How can a small protein grip a surface that mixes exposed strand backbone, charged side chains and nonpolar patches? Polar groups give up water when they are buried and need new partners, while nonpolar groups need a close fit. This is the problem posed by the target, a regulator of ribonuclease activity B domain-containing protein from Geodermatophilaceae.

Target sequence: MGELSLPEQLALTAETVEQNLAHGDQVHAPRPIDHTAAFRARRAAVAAGDELTAAGYRVDGLYRRLLTVWLEFSAMTAVDHATAAAFTEEVVGIVRRHGGRYDGWGGFLVPPDPA

Starting binder, a 94-residue minibinder: MEELSDEEIERKAEEAIRAAREGRETPEEAAIRILESVGPPPLGYYIGSHFSEPPDPGDRFLRYLRRVDIAYDDEELRRAARRIIEAADRIIER

This is the structural model for those sequences.
């Protein structure tokens, strides 16, 4: 339910980058980018979080709702196509290695400088 | 200049979550409203591709506040957001 293959995740990332560009986002400017992943077991989410921390991410939340353990994590990154593809591959790889499902990413728009 | 007490924040969080659950405003609208009462306006326009949304509007309210807490670089607003999150966690617990 909502689990995508890596090529599908990369396609969705590219679409999101296009939305940023269409809104005038300064895609090369680093900003906080949040990510969400889901696991069946808390120990798996913790292990994934430890690997994500070692890769430079910050774990922002870990909580259970029903049978799902949600892991939220973030990093300061740009969202140009190359950068977003790279972090998508990285986070999907880490999450899947620990048996999780990557749920996606987002961040606030960085508007162009006025005038 | 006016700093809200923990009790006032809890009452506001309770009302905001109830409004979202009863459909009087979206969880995002409710989160923005309470943040505006304690600090600067929320950061601009959020763009994302998260696949799942929590089923409870209260959990969506919390997720939005965590996104603001991550993105905003104002220590006073971040502290306010964390206080709201802490209160909301107690309210949303099933």
């Amino acid at each position: 339910m909502g689990e995508l293959s890596l090529p599908e995740q990369l396609a969705l990332t590219a679409e999101t980058v296009e939305q940023n560009l269409a809104h005038g986002d300064q895609v090369h400017a680093p900003r906080p980018i949040d990510h969400t992943a889901a696991f069946r077991a808390r120990r798996a989410a913790v292990a994934a979080g430890d690997e994500l921390t070692a890769a430079g991410y910050r774990v922002d939340g870990l909580y259970r709702r029903l049978l799902t353990v949600w892991l939220e994590f973030s990093a300061m990154t740009a969202v140009d196509h190359a950068t977003a593809a790279a972090f998508t591959e990285e986070v999907v790889g880490i999450v899947r290695r620990h048996g999780g499902r990557y749920d996606g990413w987002g961040g606030f728009l960085v508007p162009p400088d006025p005038a | 200049m006016e700093e809200l007490s923990d009790e006032e924040i809890e009452r506001k969080a309770e009302e905001a979550i109830r409004a979202a659950r009863e459909g009087r405003e979206t969880p995002e609208e409710a989160a923005i409203r309470i943040l505006e009462s304690v600090g600067p306006p929320p950061l601009g326009y959020y763009i994302g591709s998260h696949f799942s949304e929590p089923p409870d509007p209260g959990d969506r309210f919390l997720r939005y506040l965590r996104r603001v807490d991550i993105a905003y670089d104002d220590e006073e607003l971040r502290r306010a957001a964390r206080r709201i999150i802490e209160a909301a966690d107690r309210i949303i617990e099933r």

Every structure here, and every gain, loss or tie, is a computational estimate rather than a measurement. Each mutant is made from and compared with the baseline, the best design so far. Replacements are always in the binder, and the residues they touch belong to the target.

Q: Binder Ser49 hydrogen bonds to target Thr16 and the Trp105 backbone, while binder Arg67 forms a salt bridge with Asp34 and touches Phe108. What is the expected binding outcome of Ser49Glu with Arg67Gly?

A: Probably diminished binding. No reliable bound structure emerges. Adding a carboxylate and removing an arginine may suit this acidic site poorly, and glycine may loosen the binder's helix, but the effects cannot be separated.

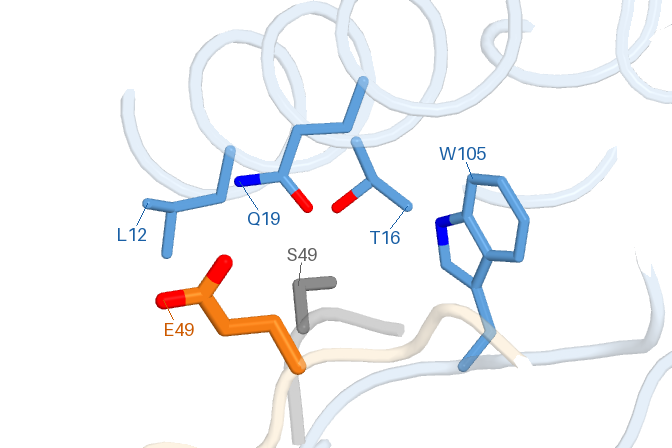
Ser49Glu with target Leu12, Thr16, Gln19 and Trp105, showing the old side chain in gray, the new one in orange and target residues in blue. Throughout, dashed lines are the polar contacts of just the one model drawn; the text counts only contacts that most of the models share.

Q: Binder His50 hydrogen bonds to target Asp34, Thr36 and Gly104, and binder Ser52 bonds to Asp103 and touches Trp70. Would His50Arg with Ser52Asn likely compromise the binder's hold?

A: Unlikely; the predicted hold stays about the same. Arg50 finds no lasting partner, while Asn52 touches target Met1 and keeps a backbone hydrogen bond to Asp103. The histidine's contacts seem dispensable in this setting.

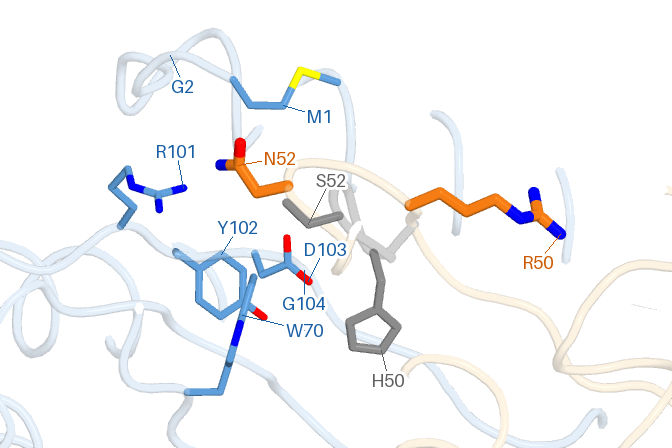
His50Arg and Ser52Asn with target Met1, Trp70, Asp103 and Gly104.

Q: Binder Tyr46 hydrogen bonds to target Asp34 and lies over Gly106, Gly107 and Phe108; binder Arg67 also meets Asp34 and Phe108. In your view, does Tyr46Leu with Arg67Asn make the binder stick better?

A: No, predicted binding is worse, and the binder cannot be placed with confidence. Removing two partners of target Asp34 at once is a plausible cause.

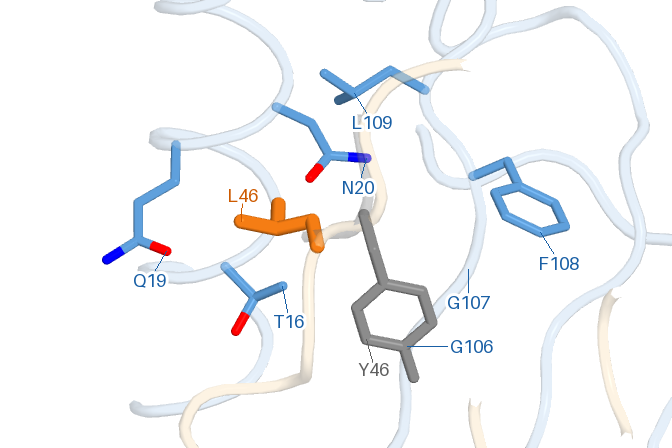
Tyr46Leu with target Gln19, Asn20 and Gly106 through Leu109.

Q: What is the expected outcome of Ser49Gln, where the serine hydrogen bonds to target Thr16 and the Trp105 backbone?

A: Probably unchanged binding. Glutamine makes both bonds, although binder His50 loses its packing against target Asp34. There appears to be room for a longer neutral side chain, but no reward for it.

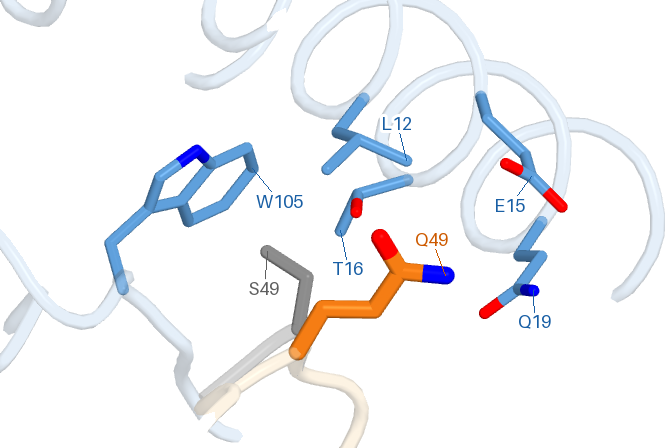
Ser49Gln with target Leu12, Glu15, Thr16, Gln19 and Trp105.

Q: Binder Tyr45 rests against target His23 and Leu109 and pairs with the Leu109 backbone. Would Tyr45Ala likely compromise the hold?

A: Unlikely; the modelled hold is much the same. Alanine gives up His23 but retains both interactions with Leu109, suggesting that the backbone matters more than the ring here.

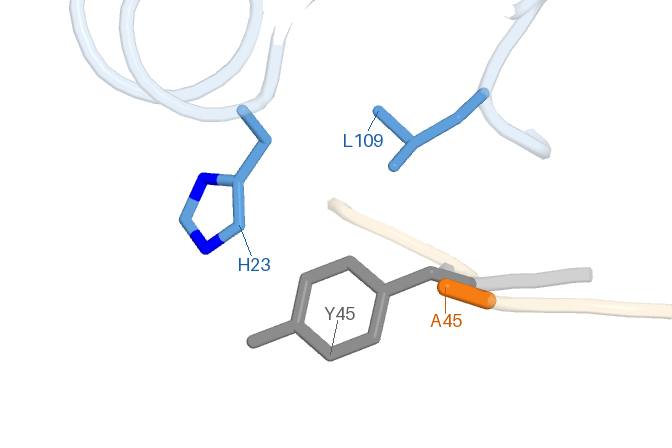
Tyr45Ala with target His23 and Leu109.

Q: Binder Phe51 touches target Leu4, Leu12 and Asp103 and pairs with the Asp103 backbone, while binder Asp73 has no regular partner. Does Phe51Pro with Asp73Gln make the binder stick better?

A: Yes, predicted binding improves, and both replacements join the baseline. Pro51 touches target Asp103 without the backbone bond, and Gln73 only grazes Pro32. Binder Ser49 also loses its bond to target Thr16, so the contacts do not explain the gain. Proline may stiffen the loop, or removing a negative charge may help near an acidic target.

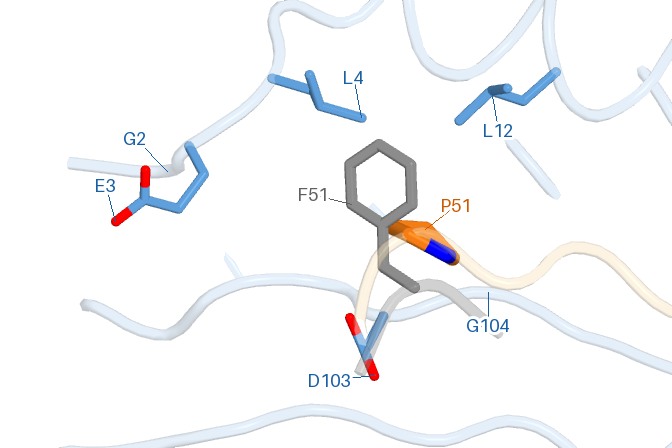
Phe51Pro with target Leu4, Leu12, Asp103 and Gly104.

Q: Binder Gly44 just brushes target Phe108, and binder Ile47 sits against Gln19, Asn20 and His23 while pairing with the Gly107 backbone. What is the expected outcome of Gly44Met with Ile47Leu?

A: Probably diminished binding. Met44 makes no stable contact, and Leu47 keeps the backbone bond but loses Gln19. Isoleucine's branching may better suit a strand lying against this target helix, though the methionine could also be responsible.

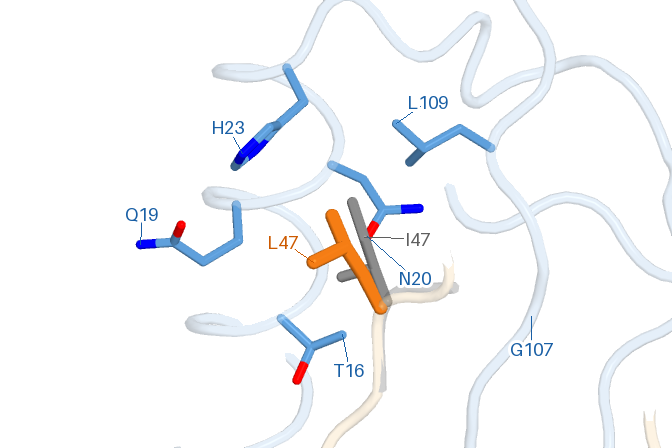
Ile47Leu with target Gln19, Asn20, His23 and Gly107.

Q: Would Tyr46Asn, replacing the ring that covers target Gly106 through Phe108 and bonds to Asp34, likely compromise the hold?

A: Yes, the predicted hold is far weaker, with no dependable bound arrangement. Glycines leave a flat, open patch on a strand, which an aromatic ring can cover. Asparagine is probably too small to fill that space and reach Asp34.

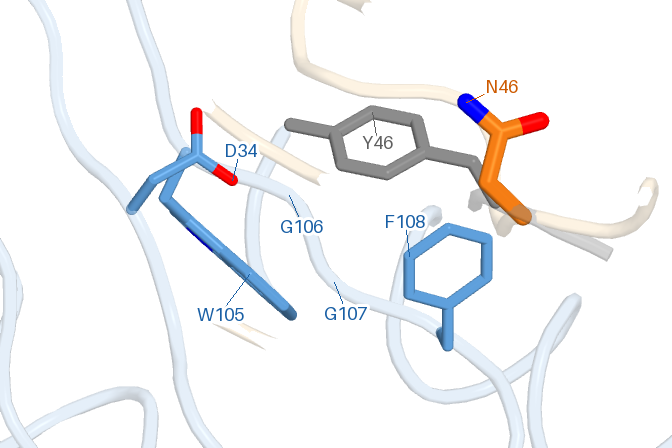
Tyr46Asn with target Asp34 and Trp105 through Phe108.

Q: Binder Tyr45 pairs with the backbone of target Leu109, and binder Tyr46 spans Asp34 and the glycine patch. Would you expect Tyr45Pro with Tyr46Pro to make the binder stick better?

A: No, computed binding is worse, and the complex is too uncertain to describe. Proline has no amide hydrogen to donate and restricts the backbone, so the pair may disrupt strand pairing as well as removing both rings.

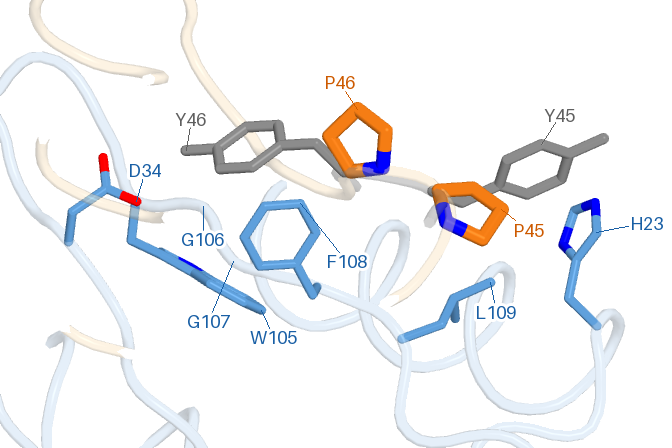
Tyr45Pro and Tyr46Pro with target His23, Asp34 and Trp105 through Leu109.

Q: What is the expected outcome of Gly44Ile with Tyr46Asn, where the glycine skims target Phe108 and the tyrosine meets Asp34 and Gly106 through Phe108?

A: Probably greatly diminished binding, with no trustworthy placement of the binder. Tyr46Asn alone has a similarly large effect, so extra nonpolar bulk at position 44 apparently cannot make up for the ring.

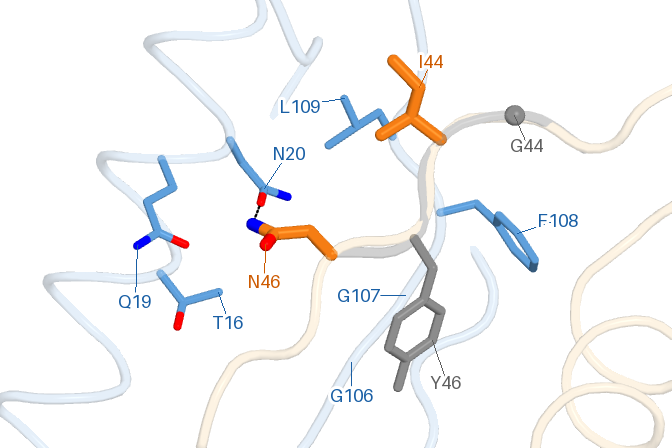
Gly44Ile and Tyr46Asn with target Gln19, Asn20 and Gly106 through Leu109.

Q: Asp69, in the binder's third helix, has no persistent target contact. Would Asp69Lys likely compromise the hold?

A: Unlikely; the hold is predicted to tighten greatly, and Lys69 joins the baseline. It hydrogen bonds to the backbone of target Asp60. Along the same helix, binder Arg63 gains contact with target Trp70, Arg66 with Glu72, and the Ile70 backbone with Arg58, although Arg67 loses its salt bridge to Asp34. Reversing the charge probably relieves repulsion from target Asp60 and Glu72 and lets the helix settle against the sheet.

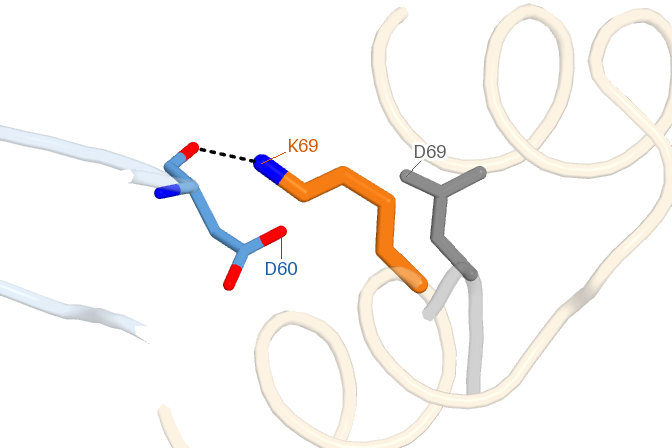
Asp69Lys with target Asp60.

Q: In this baseline, binder Tyr46 still bonds to target Asp34 and covers Gly106 through Phe108. Does Tyr46Pro make the binder stick better?

A: No, it makes predicted binding far worse. Pro46 touches only Phe108, and binder Ile47 loses target Gln19 and His23. Binder Arg67 picks up contacts with the vacated Asp34, Gly106 and Phe108, but these seem a poor substitute for the tyrosine.

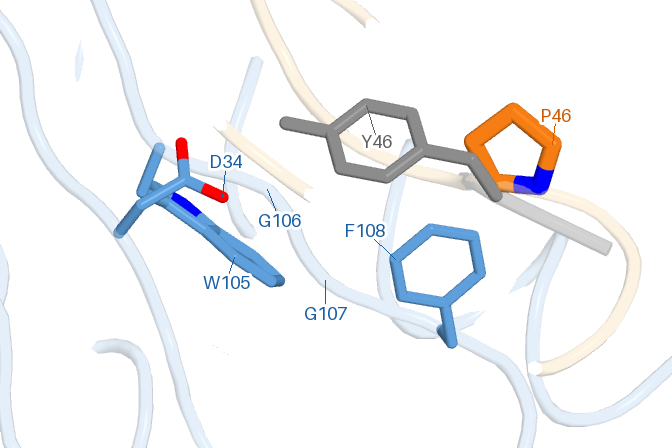
Tyr46Pro with target Asp34 and Trp105 through Phe108.

Q: What is the expected outcome of Tyr45Glu, where the tyrosine touches target His23 and Leu109 and pairs with the Leu109 backbone?

A: Probably unchanged binding. Glutamate preserves these contacts and adds a hydrogen bond to His23. That bond may do little more than replace one to water, which fits the tolerance of alanine here.

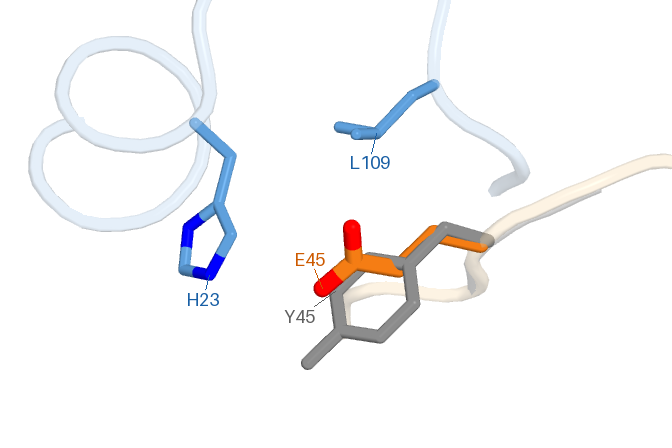
Tyr45Glu with target His23 and Leu109.

Q: Binder Tyr46 lies across target Asp34 and Gly106 through Phe108, and binder Tyr64 meets Phe108 from the third helix. Would Tyr46Leu with Tyr64Ile likely compromise the hold?

A: Yes, the modelled hold weakens greatly. Ile64 loses touch with the target, and the binder strand slips by one residue. Leu46 now faces target Gln19 and Asn20 and pairs with Gly107, binder Gly44 pairs with Leu109, and binder Tyr45 takes over the bond to Asp34. The shift suggests that this patch prefers tyrosine, though either replacement may contribute to the loss.

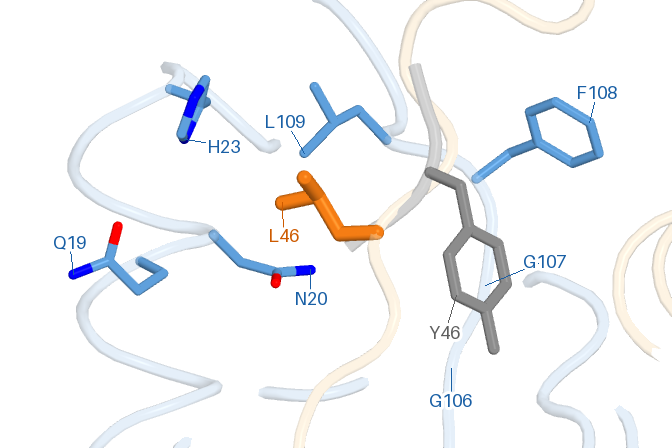
Tyr46Leu with target Gln19, Asn20, His23 and Gly106 through Leu109.

Q: Binder Tyr46 bonds to target Asp34 over the glycine patch, while binder Arg63 touches Trp70 and forms a salt bridge with Asp103. In your view, does Tyr46His with Arg63Leu make the binder stick better?

A: No, computed binding is far worse. His46 still bonds to Asp34, covers Gly106 through Phe108 and adds a bond to the Gly107 backbone, but no longer packs against Asp34. Leu63 has no steady partner. The smaller ring, the missing salt bridge or both could account for the drop.

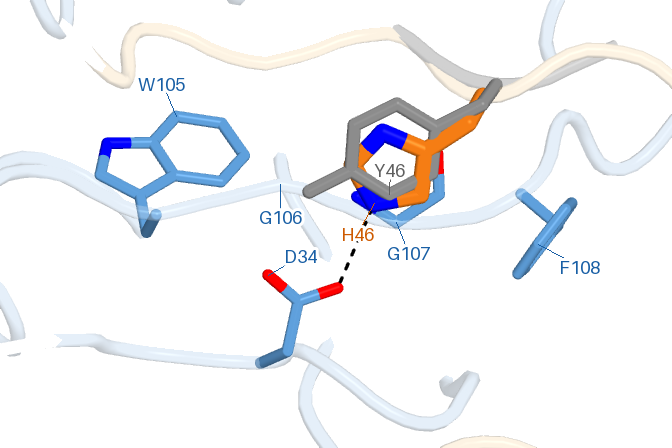
Tyr46His with target Asp34 and Trp105 through Phe108.

Q: Binder His50 now touches target Trp105 and bonds to the Asp103 backbone, and binder Ser52 hydrogen bonds to Arg101 and Asp103. What is the expected outcome of His50Leu with Ser52Lys?

A: Probably diminished binding. Leu50 rests against Asp103 and Gly104 without a hydrogen bond, Lys52 finds no lasting contact, and binder Arg63 loses target Trp70 and Asp103. The likely cost is the polar network around Asp103.

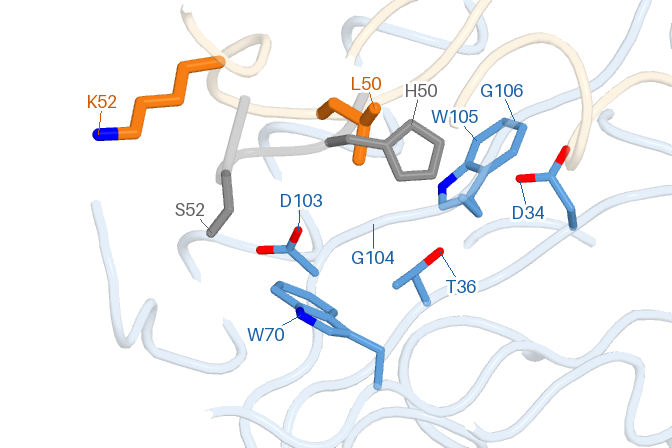
His50Leu and Ser52Lys with target Trp70, Asp103, Gly104 and Trp105.

Q: Binder Tyr45 touches target His23 and Leu109. Binder Ile70 nestles among Asp34, Asp60 and Glu72, with its backbone bonded to Arg58. Would Tyr45Phe with Ile70Arg likely compromise the hold?

A: Yes, the predicted loss is large. Phe45 keeps the tyrosine's contacts, whereas Arg70 loses Glu72 and Arg58 and forms no salt bridge despite its acidic neighbours. Since position 45 accepts alanine and glutamate, Ile70Arg is the likelier cause, though it is not tested alone. Shape may matter more than charge at this spot.

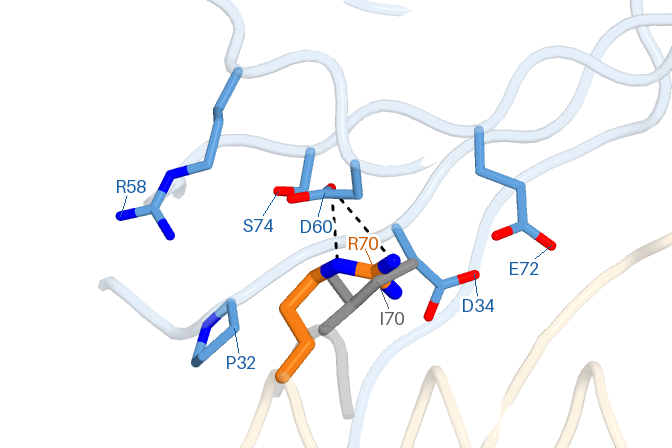
Ile70Arg with target Asp34, Arg58, Asp60 and Glu72.

Q: Binder Ser52 bonds to target Arg101 and Asp103, and binder Ile70 meets Asp34, Arg58, Asp60 and Glu72. Does Ser52Pro with Ile70Val make the binder stick better?

A: No, modelled binding is worse. Pro52 makes no consistent contact, Val70 keeps all but Glu72, and binder His50 and Arg63 lose their bonds to target Asp103. Proline lacks both the hydroxyl and the amide hydrogen of serine, and valine is a carbon short of isoleucine, so either could contribute.

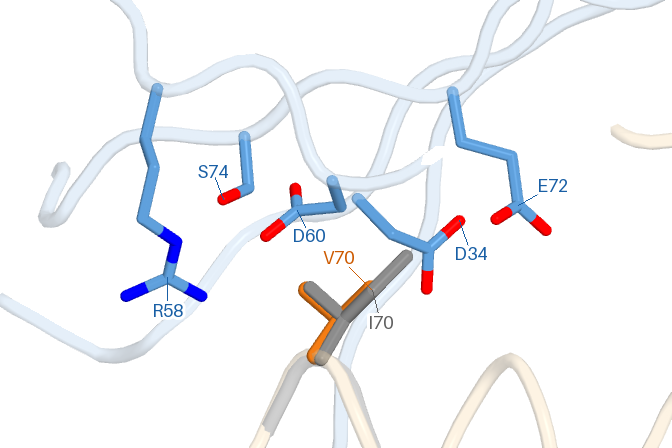
Ile70Val with target Asp34, Arg58, Asp60, Glu72 and Ser74.

Q: What is the expected outcome of Ser52Asn alone, where the serine hydrogen bonds to target Arg101 and Asp103?

A: Probably unchanged binding, so the baseline stands. Asparagine keeps a bond to Asp103, gives up Arg101 and reaches the backbone of target Gly2. A small, neutral partner for Asp103 seems to be enough.

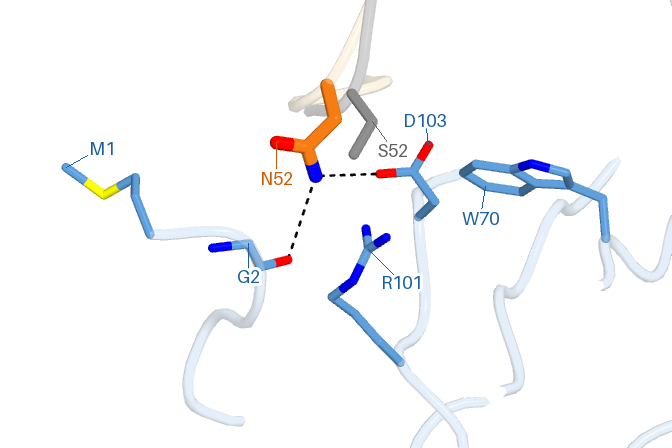
Ser52Asn with target Met1, Gly2, Trp70, Arg101 and Asp103.

The best design overall carries Phe51Pro, Asp69Lys and Asp73Gln. It is predicted to bind far better than the start, and its interface is modelled with confidence.

Final sequence: MEELSDEEIERKAEEAIRAAREGRETPEEAAIRILESVGPPPLGYYIGSHPSEPPDPGDRFLRYLRRVKIAYQDEELRRAARRIIEAADRIIER

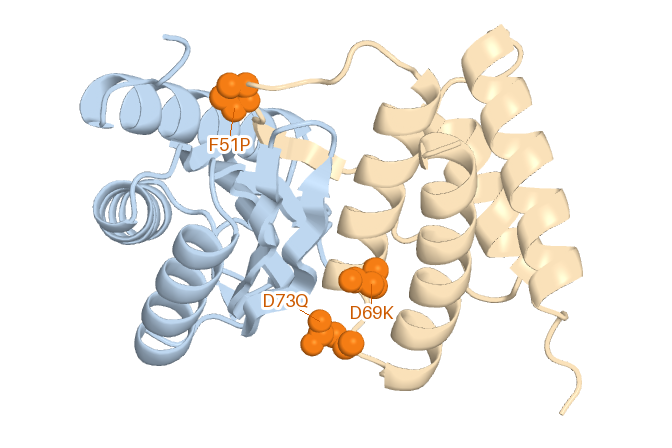
The whole final complex, with the target in pale blue, the binder in pale orange and the side chains that differ from the start as orange spheres.

The predictions favor a binder that pairs its backbone at positions 45, 47 and 49 with target Leu109, Gly107 and Trp105. Within that stretch they favor tyrosine at 46, covering the target's glycine patch and bonding to Asp34, and more tentatively isoleucine at 47, against the target helix. Binder position 45 accepts alanine or glutamate, and 49 accepts glutamine. In the following loop, serine or asparagine at 52 suits target Asp103, while proline at 51 is supported only together with glutamine at 73.

Along the binder's third helix, the clearest preference is for lysine over aspartate at 69, beside target Asp60. Paired replacements also point to keeping arginine at 63 for target Trp70 and Asp103, and isoleucine at 70 for a close fit on the sheet. The predictions argue against replacing binder Tyr46, stripping target Asp103 of its polar partners, and assuming that any position near acidic residues will benefit from a positive charge.